# A helical minibinder against IS3 family transposase OrfA

The binder covers a largely helical surface of IS3 family transposase OrfA from Thermoplasmatales. The middle of this surface is mostly nonpolar, with charged side chains toward either end.

Target sequence: MVGKSNRTREEKARIVMEALSNTASIAEICRKYDVGSSAFYKWRDAFIAAGTAALEAGRSSKDAKVQMEIENLKRIIGELTVANETLKKTQLSRRGGMR

Starting binder, 79 residues: MSELAKLIVKGVAILARQQPIGPGYLPDDEAKEIFIAALKAIRSVLKEVFGDDEDEDEEEYFDDEEAYEEAKEIYKEIS

This is the structural model for those sequences.
Amino acid sequence: MVGKSNRTREEKARIVMEALSNTASIAEICRKYDVGSSAFYKWRDAFIAAGTAALEAGRSSKDAKVQMEIENLKRIIGELTVANETLKKTQLSRRGGMR
Amino acid sequence: MSELAKLIVKGVAILARQQPIGPGYLPDDEAKEIFIAALKAIRSVLKEVFGDDEDEDEEEYFDDEEAYEEAKEIYKEIS
Repeated sequence: MVGKSNRTREEKARIVMEALSNTASIAEICRKYDVGSSAFYKWRDAFIAAGTAALEAGRSSKDAKVQMEIENLKRIIGELTVANETLKKTQLSRRGGMR
Repeated sequence: MSELAKLIVKGVAILARQQPIGPGYLPDDEAKEIFIAALKAIRSVLKEVFGDDEDEDEEEYFDDEEAYEEAKEIYKEIS
């Protein structure tokens, strides 16, 4: 039976998207599309869980990499700052620091 | 991009707004990787939970560049 409970993935996604957009209440959406609330929550929860888990996992991995890169950049900035102060001091000694 | 792919992209953009993961939080290429991973995860869930209508169209569902650009537009609109 390819009944209403086996809607196409596009139709199911559209129903979930309407709920995520907060344009109507869950009860209104389930009534509008003639969907059992249990099936609807299953679809919505699975969608949210998968998307959120992937976004959080990718964010956590990127956060760790970003933090490492930030520390490396801070080290480089410190080295450049010292070099710049040294060059400024040298230029000042030679030419009064002006060109 | 298919209508299903557009709906998935919209969903990821909505979920990303709920977290500090939008384009302005990370370098663009890293944000793109995270969005693509989320699209793939949701596609897998759609196959498993929503039923398996059609599974030969996965490559058409998201051209990486097109999907990410659309997600950025949606993200800006809902932000």

In the starting design, binder helices 1 and 2 cover target Phe47, Gly51 and Leu55, while an acidic loop after helix 2 lies beside target Thr8 and Arg9. All structures and effects on binding described here are computed predictions, with no laboratory measurement behind them. Mutations are always in the binder, and each variant is compared with the parent sequence, the best design up to that point.

## The nonpolar center and its edges

Put simply, Leu15Asn + Ala37Leu + Ile42His is predicted to make the binder stick less tightly. In the parent, Leu15 of helix 1 rests against target Phe47, Ile48 and Gly51. On helix 2, Ile42 also meets target Phe47 and Gly51, and Ala37 grazes target Ala54. The variant cannot be placed reliably, plausibly because polar side chains now face a patch with few hydrogen-bonding partners.

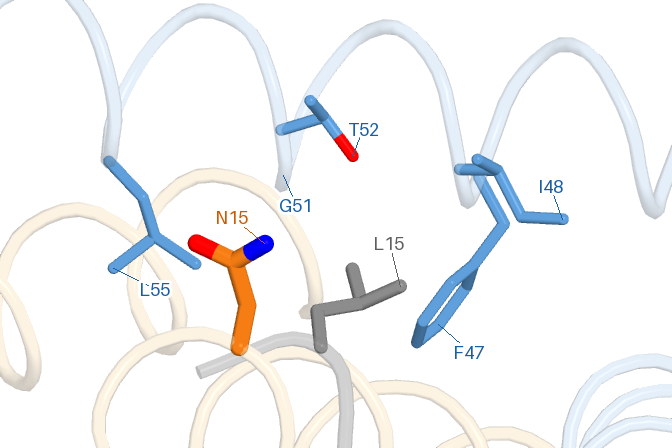
Leu15Asn overlaid on the parent pose, with the old side chain gray, the new one orange, and target Phe47, Ile48, Gly51, Thr52 and Leu55 blue. Dashes in these pictures mark polar contacts in a single prediction; the discussion ignores those that don't recur across predictions.

In silico, the affinity of the Gln19Asn + Asp53Leu variant declines relative to the parent sequence. Gln19 of helix 1 only skims target Thr52, Leu55 and Glu56, whereas loop residue Asp53 contacts target Thr8 and hydrogen-bonds to the backbone of target Arg9. A leucine side chain cannot make that bond, which may contribute, but the variant's binding mode is uncertain and neither mutation is isolated.

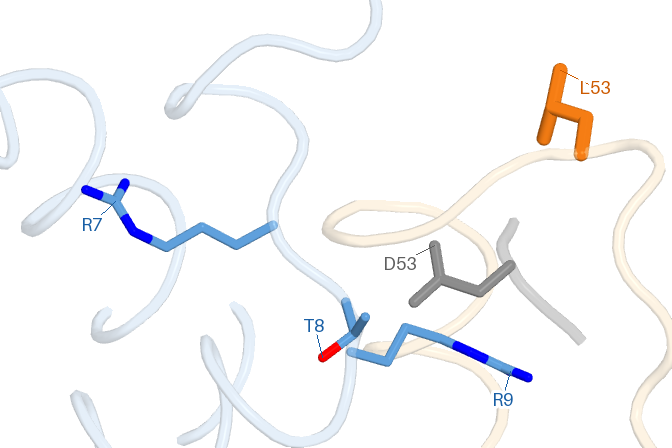
Asp53Leu overlaid on the parent pose beside target Arg7, Thr8 and Arg9.

The change Gln19Leu + Ile42Leu + Asp57Glu gives a tighter predicted hold on the target. Binder Leu19 settles against target Leu55 and Glu56, and Leu42 keeps target Phe47 and Gly51 while adding Ala50. Unchanged binder Leu46 also gains contact with target Phe47, while loop position 57 has no consistent partner before or after. Fuller nonpolar coverage is a likely explanation, though the credit cannot be divided. All three mutations are carried forward.

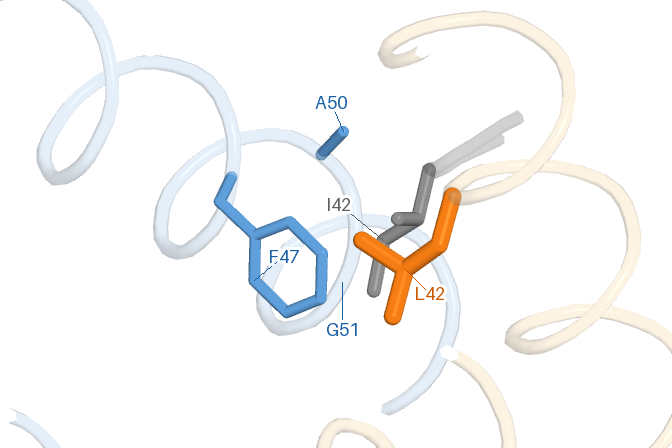
Ile42Leu with target Phe47, Ala50 and Gly51.

## The binder loops and the region around target Arg9

Leu4His + Leu46Trp + Gly51Trp is expected to make the binder stick far less tightly. In the parent, Leu4 of helix 1 contacts target Glu10, Leu46 of helix 2 contacts target Phe47, and loop residue Gly51 brushes target Arg9. No dependable complex emerges for the variant. Two bulky indole rings may crowd the interface, although the histidine could also contribute.

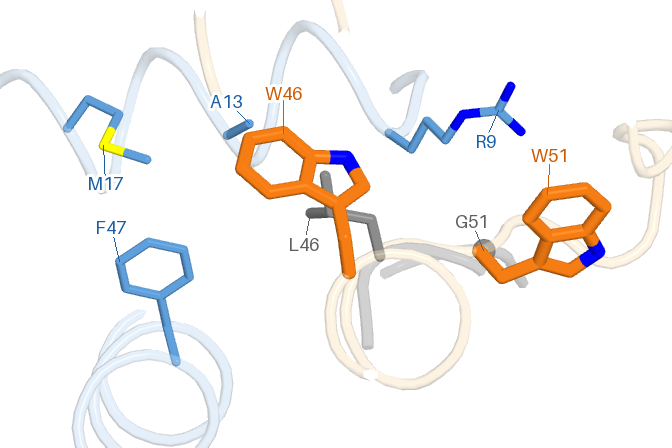
Leu46Trp and Gly51Trp with target Arg9, Ala13, Met17 and Phe47.

The computed affinity of the Gly51Ala variant improves over the parent sequence. The added methyl group turns a marginal approach to target Arg9 into a steady contact, although binder Val45 loses target Ala50. Alanine may fill a small gap beside the arginine, and may also restrain a loop that glycine leaves flexible. The mutation is retained.

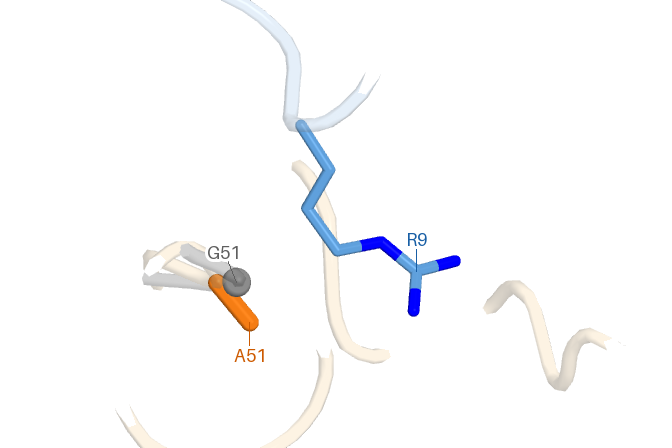
Gly51Ala beside target Arg9.

With the change Tyr25Pro, the modelled hold is much looser. Neither residue at this loop position engages the target consistently, yet contacts shift elsewhere. Binder Leu19 trades target Glu56 for Thr52, binder Ile34 loses target Leu55, and target Ala50 meets binder Val45 instead of Ala41. Proline's constrained backbone may reshape the loop between helices 1 and 2 and so alter how both sit.

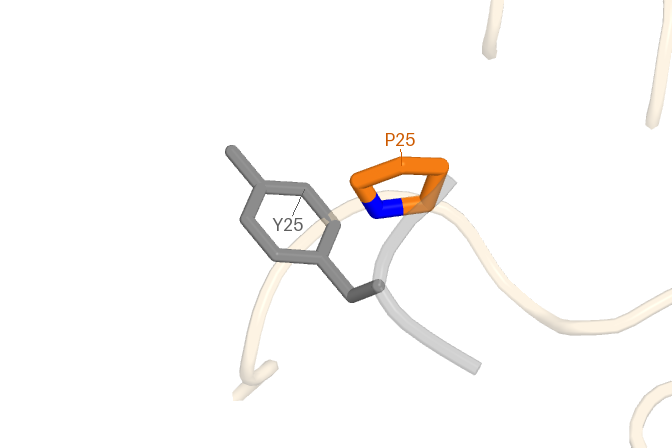
Tyr25Pro with the parent overlaid on the variant pose and no target residue near enough to draw.

Put simply, Leu26Glu makes the binder stick far less tightly in the prediction. Leu26 lies in the same loop and has no lasting target contact, and the variant's placement is unresolved, so contacts do not explain the result. A charge here might disturb the binder's own fold.

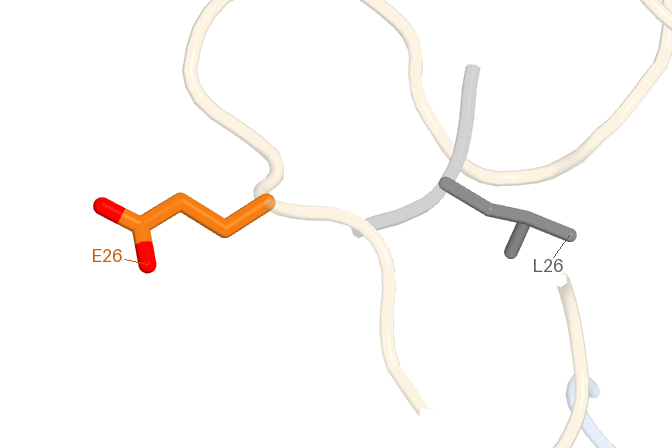
Leu26Glu overlaid on the parent pose, with no target residue in drawing range.

In silico, the affinity of the Glu59Tyr + Tyr75Leu variant falls sharply below that of the parent sequence. Neither binder Glu59, in the acidic loop, nor Tyr75, in helix 3, is in regular contact with the target, and the variant has no trustworthy pose. The interface offers no direct explanation.

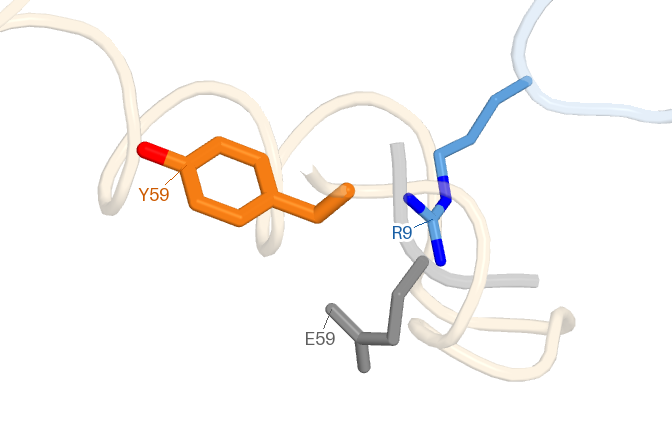
Glu59Tyr near target Arg9.

The change Leu39Tyr + Glu59Tyr tightens the predicted hold. Binder Tyr59 now lies against target Arg9 and Glu10, while position 39 in helix 2 remains without a steady target partner. Binder Glu57 gains a backbone hydrogen bond to target Arg9, Val45 takes over target Ala50 from Ala41, and binder Glu3 no longer sits against the like-charged target Glu10.

An aromatic ring suits arginine's flat, charged end and the methylene groups of both target side chains. Because Glu59Tyr also occurs in the preceding variant, its companion appears to matter: Tyr75Leu may be harmful, Leu39Tyr helpful, or both. Leu39Tyr + Glu59Tyr joins the parent sequence.

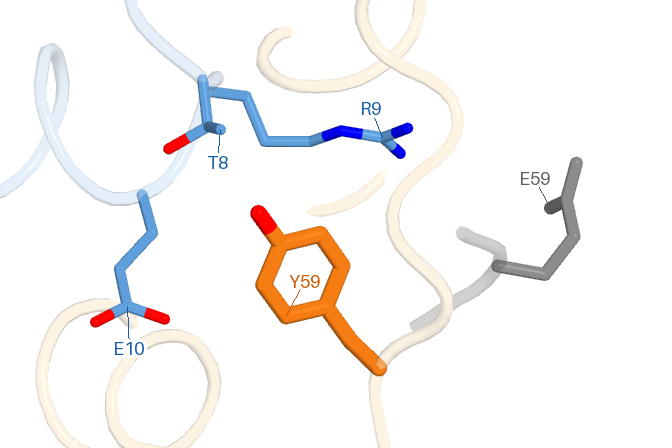
Glu59Tyr with target Thr8, Arg9 and Glu10, the parent overlaid on the variant pose.

## Binder helix 1 and the neighborhood of target Glu10

Ile14Gly is predicted to make the binder stick much less tightly. Binder Ile14 rests on target Leu20 in the parent, and the variant cannot be positioned with confidence. Glycine removes that nonpolar side chain and is also a poor helix former, so both packing and the stability of helix 1 may suffer.

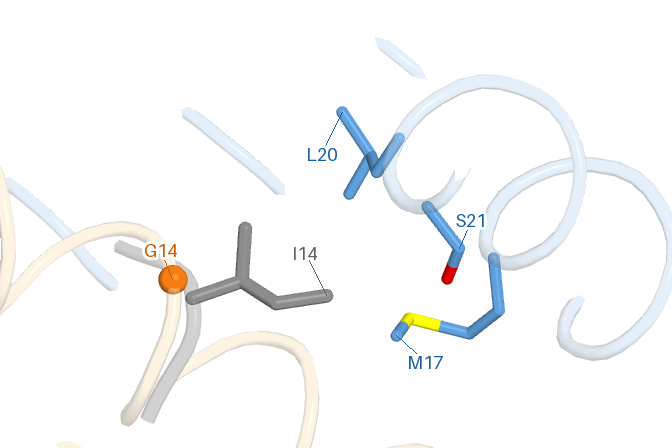
Ile14Gly overlaid on the parent pose near target Met17, Leu20 and Ser21.

For the Glu3Met variant, computed affinity declines steeply relative to the parent sequence. Binder Glu3 only grazes target Glu10 and Arg14. Methionine makes fuller contact with Glu10, but binder Leu4 loses that same partner, and target Arg9 loses both its contact with binder Ala51 and its salt bridge with binder Asp55. These losses seem to outweigh the local gain.

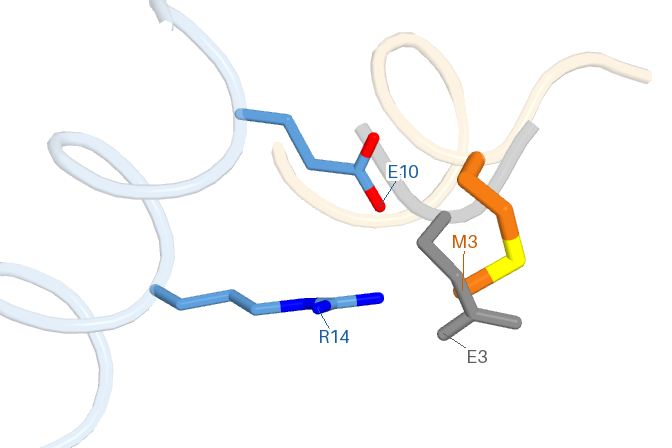
Glu3Met with target Glu10 and Arg14.

The change Glu3Asn + Leu19Lys leaves the expected hold far looser. Binder Asn3 stays at the fringe of target Glu10 and Arg14, while Lys19 meets target Thr52 in place of Leu55 and Glu56. Binder Leu7, Ala16 and Val45 lose target Met17, Leu55 and Ala50, respectively. New contacts, including a hydrogen bond from binder Gln18 to the backbone of target Leu20, apparently do not offset the lost nonpolar packing.

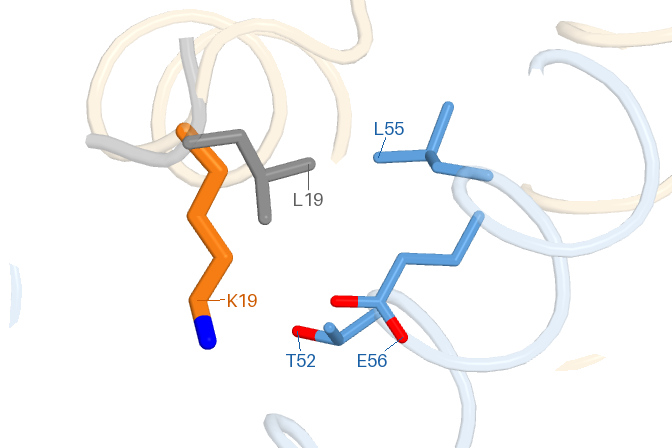
Leu19Lys with target Thr52, Leu55 and Glu56.

Put simply, Glu57Arg + Tyr59Phe makes the modelled binder stick far less tightly. Binder Glu57 contacts target Thr8 and bonds through its backbone to target Arg9, whereas Arg57 merely brushes Arg9. Binder Phe59 keeps target Arg9 but gives up Glu10. Repulsion between the arginines may displace the loop, although the missing tyrosine hydroxyl could matter too.

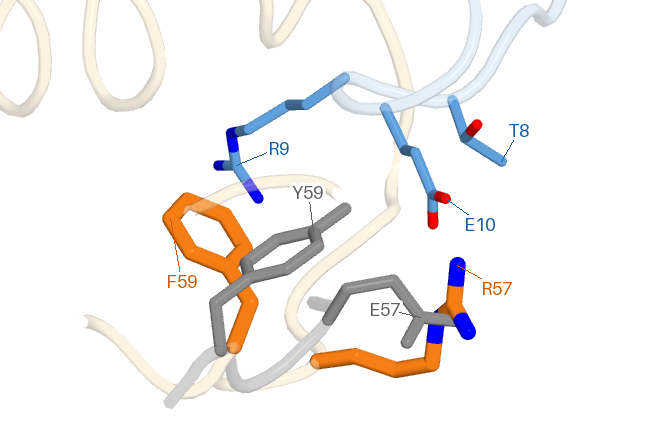
Tyr59Phe and Glu57Arg with target Thr8, Arg9 and Glu10.

In silico, the Leu7Tyr + Ile34Val variant has lower affinity than the parent sequence. On helix 1, Tyr7 keeps leucine's contacts with target Ala13, Arg14 and Met17 and adds Glu10. On helix 2, Val34 still meets target Leu55 and Gly58, although binder Ile21 loses Leu55. Thinner coverage of that leucine may contribute, but the contacts give no clear cause.

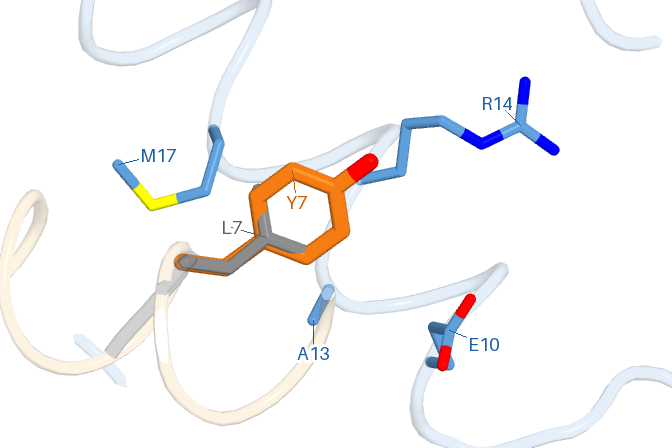
Leu7Tyr with target Glu10, Ala13, Arg14 and Met17.

## The contact face of binder helix 2

With the change Val49Trp + Glu54Pro, the predicted hold is much looser. Binder Trp49 reaches the same target residues as valine, Lys42 and Ala46. In the loop, Pro54 forfeits glutamate's hydrogen bond to target Asn6 and only skims target Thr8. Binder Phe50 loses target Ala13 and its backbone hydrogen bond to target Lys12, and binder Leu15 loses target Phe47. Either the larger ring or the stiffer loop could unseat these contacts.

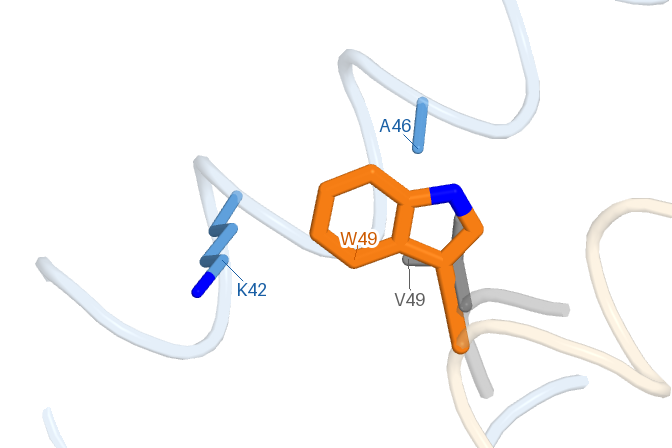
Val49Trp with target Lys42 and Ala46.

Ile34Met + Leu42Tyr + Glu54His is expected to make the binder stick far less tightly. In the parent, Ile34 covers target Leu55 and Gly58, Leu42 fits against target Phe47, Ala50 and Gly51, and Glu54 bonds to target Asn6. The variant yields no reliable binding geometry. Tyrosine may be too large or polar for position 42, consistent with the earlier histidine variant, but neither residue is tested alone.

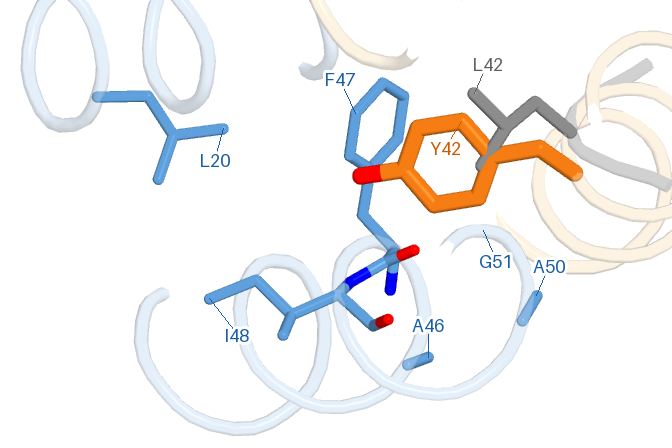
Leu42Tyr overlaid on the parent pose, with target residues including Phe47, Ala50 and Gly51.

The computed affinity of the Ala41Val variant drops far below that of the parent sequence. Valine presses against target Ala50 and Ala54, which alanine only grazes. Meanwhile, binder Lys10, Phe50 and Ala51 lose target Met17, Phe47 and Arg9, respectively, and binder Glu3 again approaches the like-charged target Glu10. The branched side chain may act as a wedge where the helices need to lie close.

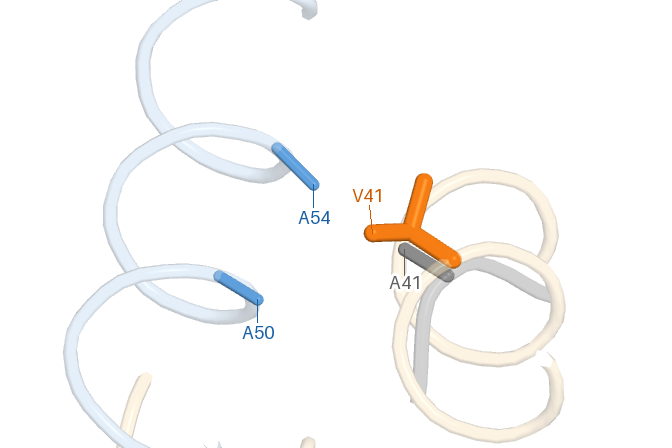
Ala41Val with target Ala50 and Ala54.

## The interface as a whole

The best design carries Gln19Leu + Leu39Tyr + Ile42Leu + Gly51Ala + Asp57Glu + Glu59Tyr. It is predicted to bind far better than the starting design, and its interface is modelled with confidence.

Final sequence: MSELAKLIVKGVAILARQLPIGPGYLPDDEAKEIFIAAYKALRSVLKEVFADDEDEEEYEYFDDEEAYEEAKEIYKEIS

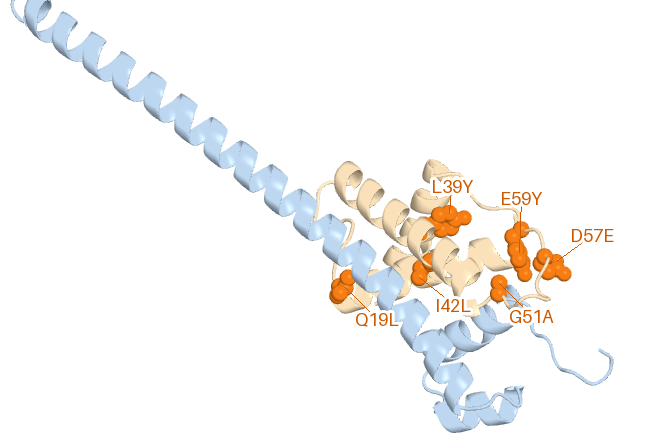
The final complex, with the target pale blue, the binder pale orange and side chains that differ from the start as orange spheres.

The predictions favor medium-sized aliphatic side chains across the target's nonpolar center. Binder Leu15, Leu42 and Leu46 gather around target Phe47, binder Leu19, Ile21 and Ile34 cover target Leu55, and binder Leu7 and Ile14 meet target Met17 and Leu20. Binder Phe50 provides an aromatic anchor reaching target Ala13, Val16, Trp43 and Phe47.

At the charged ends, the models favor acidic partners. Binder Glu33 pairs with target Lys62, and binder Asp55 with target Arg9. That arginine is further enclosed by the binder's small Ala51, aromatic Tyr59 and the backbone of Glu57, while binder Glu54 bonds to nearby target Asn6.

Single mutations argue for keeping binder position 41 small, position 14 hydrophobic, and Glu3, Tyr25 and Leu26 in place despite their scant target contact. Combined mutations suggest, less firmly, avoiding large rings at binder positions 42, 46, 49 and 51, polar replacements at 15 and 19, and positive charge at 57. Overall, the predictions favor added contact that leaves the packing around target Arg9, Phe47 and Leu55 intact.